A nanobody against the phosphocarrier protein HPr from Hungatella

A lone arginine stands out on the face of HPr that this nanobody is modelled to cover. It shares a surface made mostly of strands with several glutamates, a patch of isoleucines and a short loop. All structures and outcomes here are computed predictions, and none has been tested at the bench.

Target sequence: MQMARTRLLEDLHARPAIRFSKICSGFQSEVKIITENGSVLDGKNFIELLGKYAKKGQEIIVISEGKDEREALQAAMAFLKGE

Starting nanobody: QVQLVESGGGLVQPGGSLRLSCAASRSIEGVLWMGWYRQAPGKERESVASHMPLGVTYYADSVKGRFTISRDNAKNTVYLQMNSLKPEDTAVYYCTTRRSVYEPESWGQGTQVTVSS

This is the structural model for those sequences.
């Protein structure tokens, strides 16, 4: 299991949520987002992200678990940081 | 499974203080999320304060500067110190914890906090 924290640069609504979920779905590992109010979102499921999306300025924790968990976390974090 | 028991609620005047306690039946070290929710009559539950991994501590905007979450791992207990209480803080306060992303949250039964003259 790998995890990192970041502050969101933008809301994870429609277009960002779809792009994020596509990046995460490129990995075998699971990717989860924990929002500051305790919600757990599946990073591969953009419908979940849209339903209770993380908002700009919130602190979040990204968790990856699986064979490629390091790479999955790096890719997820790069997207969220605008890299 | 973890059982959570809240205590320390009661009736207090505006401007007063209360300290809520939440005793856990198992170790609270290494839990993914631990904190406090509240629910006022006719309203949805809202997160009040929480401890999360990597040193993340959350407070709702409505309680920042007035409430402090803390923990004592040796006693498996989480606290919510509530200062400068307002009538708007009247609610049932629930302790919650989540051990992993693969498990549902555990909830206490709640403790009533009433802020009124």
């Amino acid at each position: 299991m790998q995890m990192a924290r970041t502050r969101l640069l933008e809301d994870l609504h429609a277009r960002p949520a779809i792009r994020f979920s596509k990046i995460c779905s490129g990995f075998q590992s699971e990717v989860k987002i924990i929002t500051e109010n305790g919600s757990v979102l599946d990073g591969k499921n953009f419908i979940e992200l849209l339903g209770k999306y993380a908002k700009k300025g919130q602190e979040i924790i990204v968790i990856s678990e699986g064979k490629d968990e390091r790479e999955a976390l790096q890719a997820a974090m790069a997207f969220l940081k605008g890299e | 499974q973890v059982q959570l028991v809240e205590s320390g609620g009661g009736l207090v005047q505006p401007g007063g203080s209360l300290r809520l306690s939440c005793a856990a039946s198992r170790s609270i070290e290494g839990v993914l999320w631990m904190g406090w929710y509240r629910q006022a009559p006719g309203k949805e539950r809202e997160s009040v304060a929480s401890h999360m991994p990597l040193g993340v501590t959350y407070y709702a905007d409505s309680v920042k500067g007035r409430f402090t979450i803390s923990r004592d791992n040796a006693k498996n207990t989480v606290y919510l110190q509530m200062n400068s209480l307002k009538p708007e803080d009247t609610a049932v306060y629930y302790c919650t914890t989540r051990r992993s992303v693969y498990e549902p949250e555990s909830w206490g039964q709640g403790t009533q906090v009433t802020v009124s003259s």

Numbering runs sequentially along each chain, not by an antibody scheme. HPr residues are always marked as the target's, and all others belong to the binder.

At the start, CDR2 lies against the arginine, target R5, and reaches target M3, A4, E36, E59 and I61. CDR1 meets target I34 and G38, while framework residues Y37 and S47 meet target N37 in the loop. CDR3 covers target E30, K32, V40 and E65.

The first variant makes the swap Y58G in CDR2, where the tyrosine rests against target E36. It outperforms the starting design in silico and is carried forward. Glycine hardly reaches target E36, but W33 now leans on that residue, M52 meets target T35, and R98 hydrogen bonds to the backbone of target G38. Removing the ring may let the target loop settle closer to the binder.

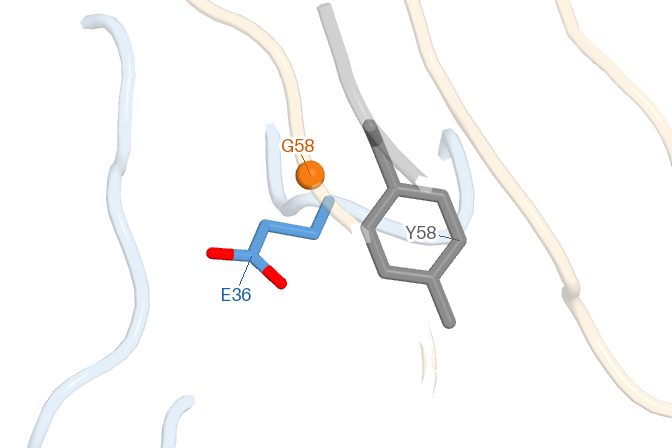
Y58G beside target E36, with the old side chain in gray, the new one in orange and target residues in blue. Throughout, dashed lines are the polar contacts of just the one model drawn; some don't hold up in repeat predictions, and the text doesn't count them.

The next variant combines L32M in CDR1 with S50T and L54F in CDR2. L32 touches target I34, S50 hydrogen bonds to the backbone of target E36, and L54 lies across target M3, A4, R5 and I61, with a backbone hydrogen bond to the arginine. The modelled interaction gets much weaker than in the best design so far. No reliable pose emerges. Each swap adds length or bulk, so crowding is plausible, but none can be singled out.

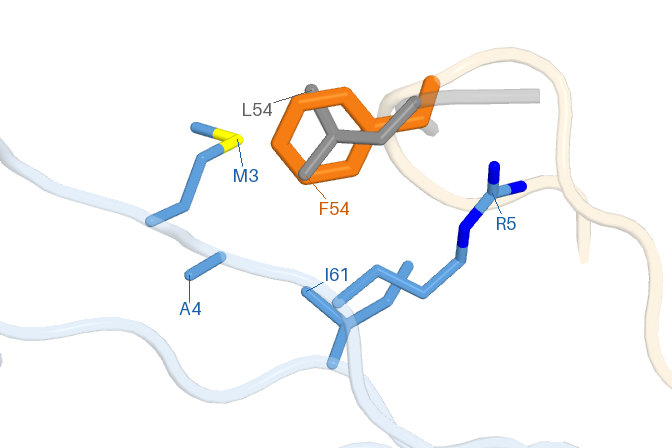
L54F with target M3, A4, R5 and I61.

M52I changes a CDR2 methionine that lies against target T35, E36 and I61. This swap is predicted to destabilize the complex severely and is dropped. Isoleucine touches target I34 and I61 but leaves the loop. W33 also loses its packing and hydrogen bond with target E36, and V56 parts from target I61. The flexible, unbranched methionine probably spans strand and loop in a way that a shorter, branched chain cannot.

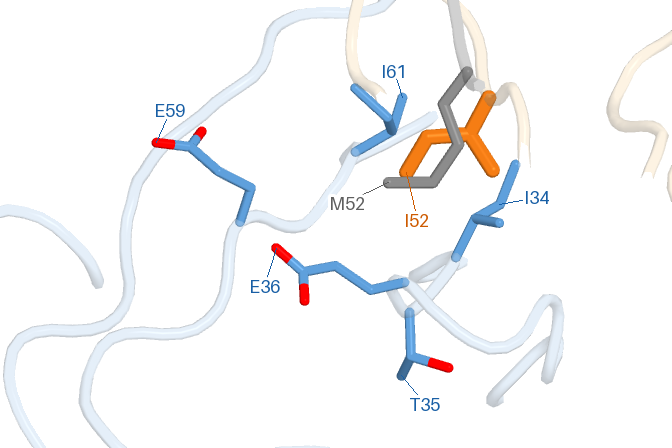
M52I among target I34, T35, E36, E59 and I61.

V56A and T57I in CDR2 come together with E105L in CDR3. V56 contacts target R5, E59 and I61, while the other two have no lasting contact. The combination is predicted to stabilize the complex, and all three swaps are kept. A56 still meets target R5 and E59, I57 grazes target E59, and L105 brushes target N37 and G38. G55 gains a backbone hydrogen bond to target R5, P53 replaces L54 against target I61, and M52 trades target T35 for target E59. A smaller residue 56 may let CDR2 reseat, and shedding a negative charge may suit this acidic face, but the contributions cannot be separated.

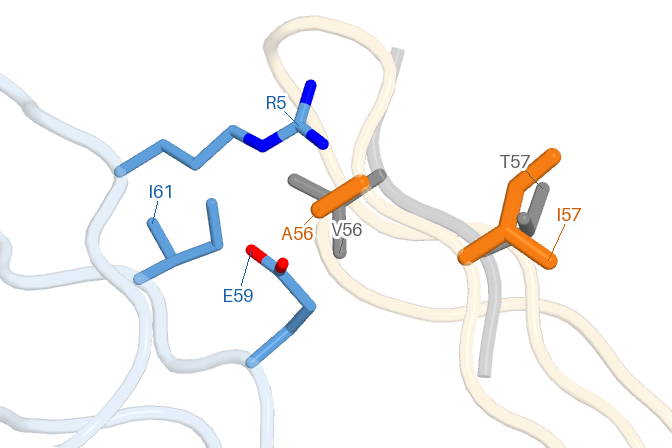
V56A and T57I with target R5, E59 and I61.

L32T and S50R replace a leucine that now rests on target I63 and the serine bonded to the backbone of target E36. By the model, this variant is far less likely to bind. It has no dependable placement on the target. Threonine offers less nonpolar surface, and arginine may not fit where serine does; either could be responsible.

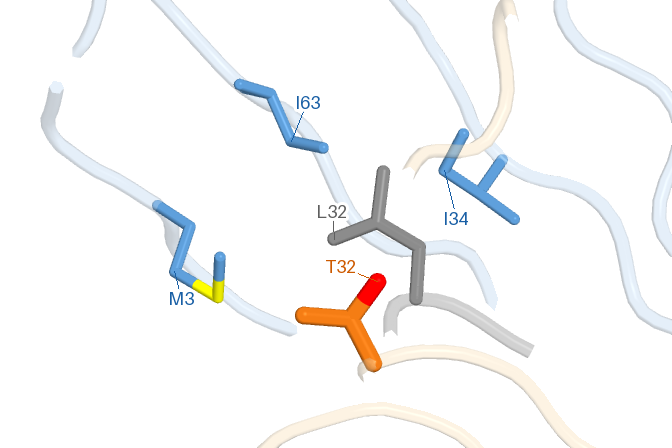
L32T, laid onto the earlier design's pose, with target M3, I34 and I63.

Another variant pairs W33T in CDR1 with Y102K in CDR3. The tryptophan spreads over target I34, E36, N37 and G38 and bonds to the backbone of target E36, while the tyrosine hydrogen bonds to target E30. The pair underperforms in silico and is set aside. T33 retains only target I34, and K102 scarcely reaches target E30 despite its complementary charge. CDR2 picks up contacts with target I34 and I61, while A56 loses target E59. Uncovering the loop and losing the tyrosine's bond are both plausible costs.

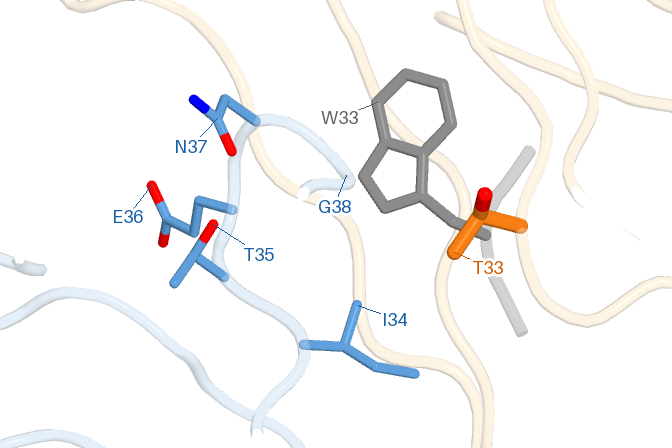
W33T with target I34, T35, E36, N37 and G38.

R98S alters the CDR3 arginine that bonds to the backbone of target G38 and lies against target V40. The swap is predicted to be highly damaging, and no trustworthy pose remains. Serine is probably too short for either job, since arginine supplies both a distant hydrogen bond donor and a hydrocarbon stem for packing.

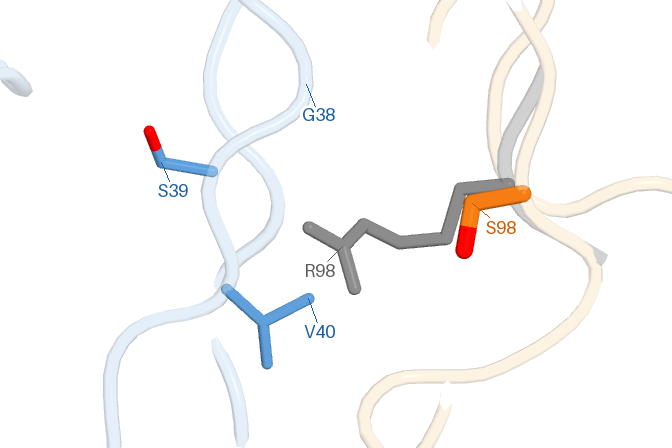
R98S, laid onto the earlier design's pose, with target G38, S39 and V40.

L32W, W33T and P53F are tried together. L32 sits on target I63, W33 covers the target loop, and P53 in CDR2 touches target M3 and I61. The variant underperforms the best design so far by a wide margin in silico. Its contacts are too uncertain to read. Large rings at 32 and 53 may crowd the strands while threonine leaves the loop bare.

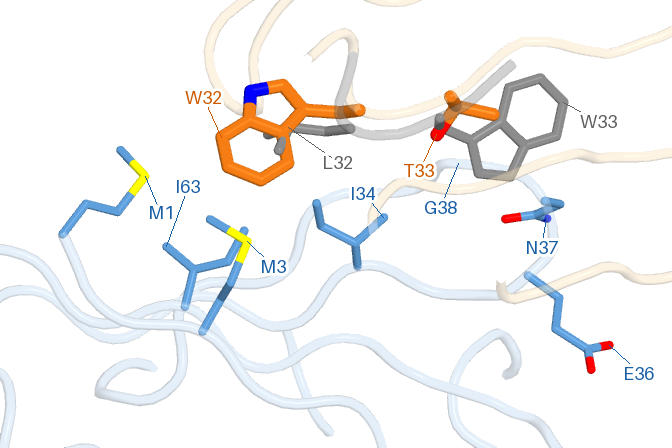
L32W and W33T with target M1, M3, I34, E36, N37, G38 and I63.

R98T puts threonine in place of the arginine that reaches target G38 and V40. The modelled interaction becomes far weaker, with no well-defined pose, so R98 stays. Threonine's extra methyl does not rescue what serine loses, which suggests that this position needs reach as well as a hydrogen bond donor.

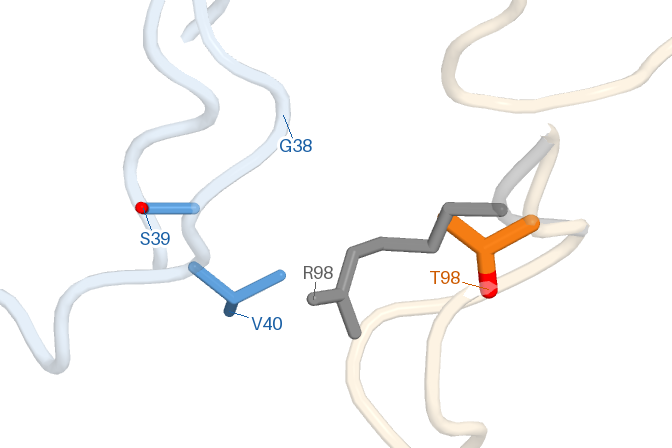
R98T, laid onto the earlier design's pose, with target G38, S39 and V40.

W33F comes paired with R99Y in CDR3. W33 contacts target I34, E36, N37 and G38, whereas R99 has no persistent partner. The pair is predicted to be advantageous and joins the best design so far. F33 stays on target E36, N37 and G38, giving up target I34 and the tryptophan's hydrogen bond. S50, Y102 and L105 gain packing on target E36, E30 and G38, respectively. The smaller ring may fit the loop more snugly, although an indirect effect of Y99, which makes no steady contact, cannot be excluded.

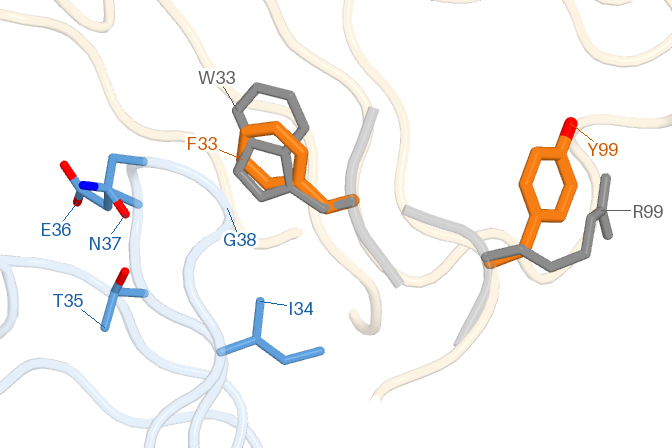
W33F and R99Y with target I34, T35, E36, N37 and G38.

M34L changes a CDR1 residue with no regular target contact. The swap is predicted to be tolerated, without clear gain, and is not kept. Leucine also stays off the target, so the interface probably feels little of this exchange between nonpolar side chains.

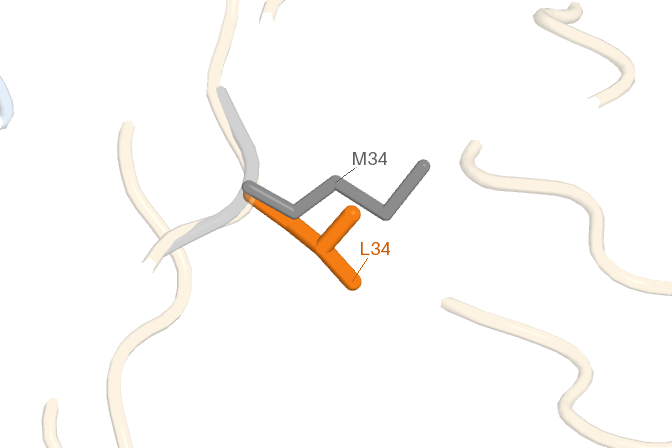
M34L, with no target residue close enough to be drawn.

P104G replaces a CDR3 proline that has no sustained contact with HPr. The modelled interaction is about as strong as before, and proline is retained. Glycine finds no partner either, and the added backbone freedom seems to matter little.

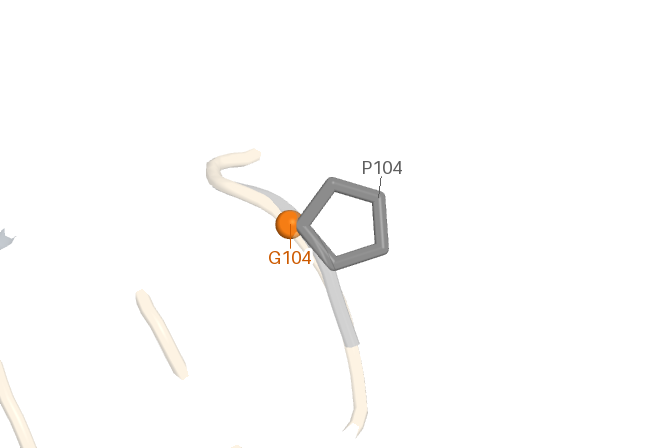
P104G, with no target residue near enough to show.

P104G then appears alongside P53V, which replaces the proline on target M3 and I61. This variant performs on a par with the best design so far in silico and is not adopted. Valine keeps the same partners, while V101 gains target I34 and F33 loses target E36. Another compact nonpolar side chain can apparently stand in for proline at 53.

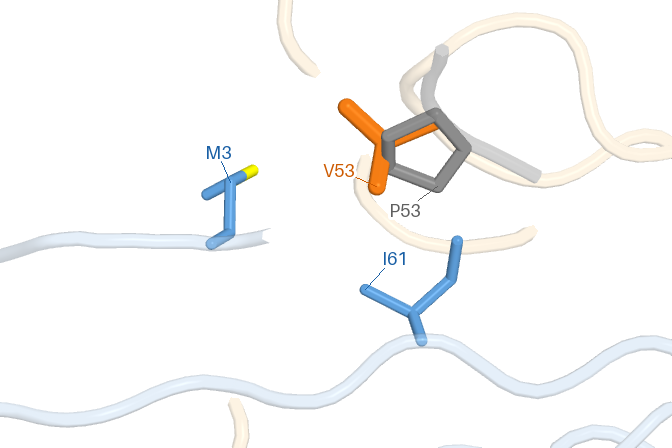
P53V against target M3 and I61.

L32E and R98E change the leucine on target I34 and I63 and the arginine at target G38 and V40. Together they are predicted to destabilize the complex greatly, leaving no credible pose. The likely costs, not separated here, are a charge on a nonpolar patch, the loss of arginine's hydrogen bond and repulsion from the target's glutamates.

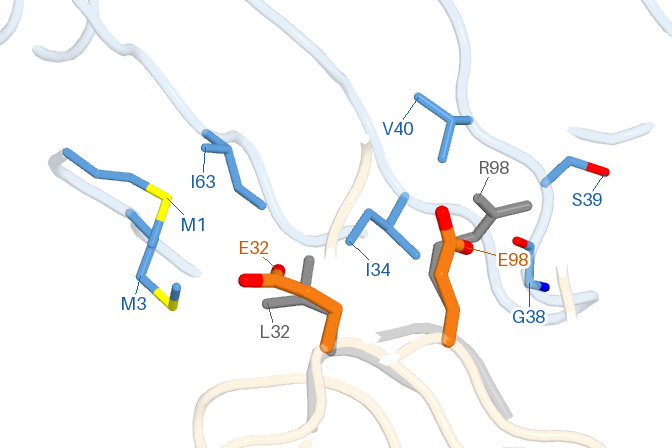
R98E and L32E, laid onto the earlier design's pose, with target M1, M3, I34, G38, S39, V40 and I63.

G55R in CDR2 is combined with V101N and Y102R in CDR3. The G55 backbone bonds to target R5, V101 rests on target K32 and V40, and Y102 hydrogen bonds to target E30 and E65. The model makes this variant much less likely to bind and cannot place it with confidence. R55 may repel the target's arginine, and the CDR3 swaps may sacrifice packing. Extra positive charge appears insufficient on this acidic surface.

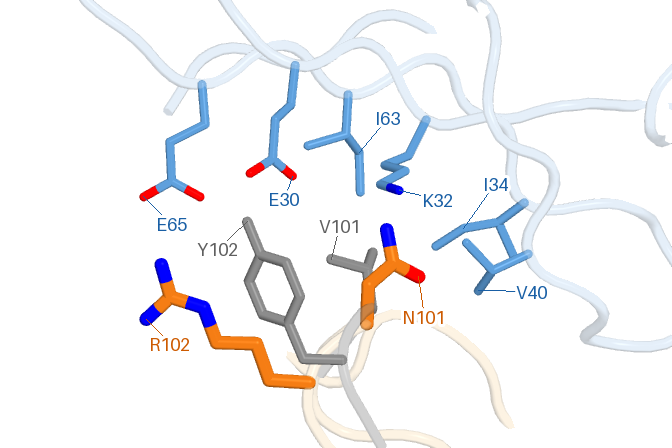
V101N and Y102R, laid onto the earlier design's pose, with target E30, K32, I34, V40, I63 and E65.

E29A removes a CDR1 charge that makes no stable contact with the target. The swap is predicted to be neutral, and E29 remains. Alanine makes no contact either, so the position is probably too remote for its charge to count.

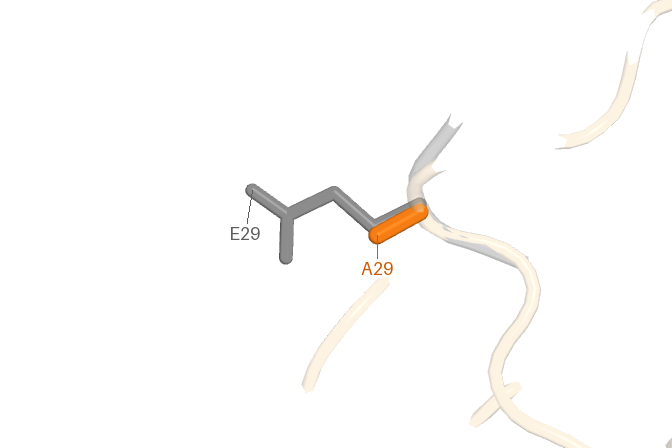
E29A, with no target residue within drawing range.

V31A shortens another CDR1 side chain without a consistent target partner. The predicted stability of the complex is essentially unchanged, and the swap is not carried forward. A31 stays clear of the target, and a new contact between V101 and target I34 brings no evident benefit.

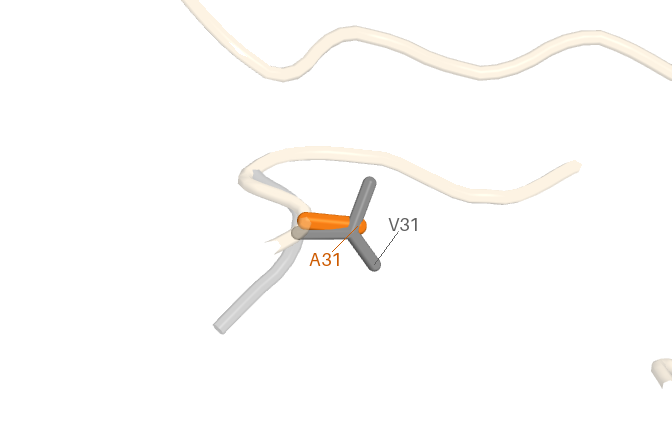
V31A, with no target residue close enough to appear.

L32A, P53R and G55S alter the leucine on target I34 and I63, the proline on target M3 and I61, and the glycine bonded to target R5. The set is predicted to be strongly damaging. A32 only skims target I34, and R53 keeps target M3 but loses target I61, while S55 preserves the backbone bond. L54 gains target I61, V101 gains target I34, and A56 leaves target E59. Poorer cover of the isoleucine patch by residues 32 and 53 is a likely cause, though no swap is isolated.

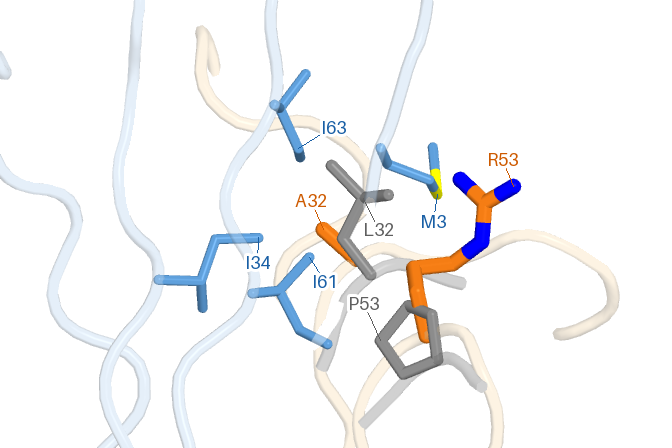
P53R and L32A with target M3, I34, I61 and I63.

The best design overall carries W33F, V56A, T57I, Y58G, R99Y and E105L. It far outperforms the starting nanobody in silico, and its interface is predicted with confidence.

Final sequence: QVQLVESGGGLVQPGGSLRLSCAASRSIEGVLFMGWYRQAPGKERESVASHMPLGAIGYADSVKGRFTISRDNAKNTVYLQMNSLKPEDTAVYYCTTRYSVYEPLSWGQGTQVTVSS

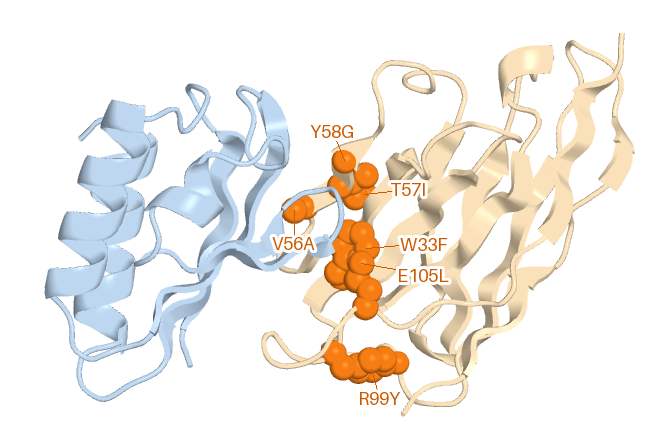
The whole final complex, with the target in pale blue, the binder in pale orange and the side chains that differ from the start as orange spheres.

The predictions favor a binder that wraps the target's E36 and N37 loop and the strand beyond it. Single swaps give the clearest evidence: R98, reaching target G38 and V40, is strongly preferred to serine or threonine, M52 is strongly preferred to isoleucine, and glycine is preferred to tyrosine at 58. An aromatic ring at 33 appears to suit the loop, with Y37 and a small S50 hydrogen bonding to its backbone and S47 and L105 packing alongside.

On the strands, the predictions favor nonpolar side chains of moderate size: leucine at 32 over target I34 and I63, and proline or valine at 53 over target M3 and I61. Every variant that replaces L32 fares far worse, though each also carries other swaps. L54, G55 and A56 hold target R5 through backbone hydrogen bonds and packing, V101 covers target K32 and V40, and Y102 bonds to target E30 and E65; these preferences also rest on combined swaps. Positions 29, 31, 34 and 104 tolerate the changes tried. The predictions argue against shortening residue 98 or branching residue 52 and, more tentatively, against adding bulk at 50, removing the rings at 33 and 102, or putting charges or large rings on the target's isoleucine patch.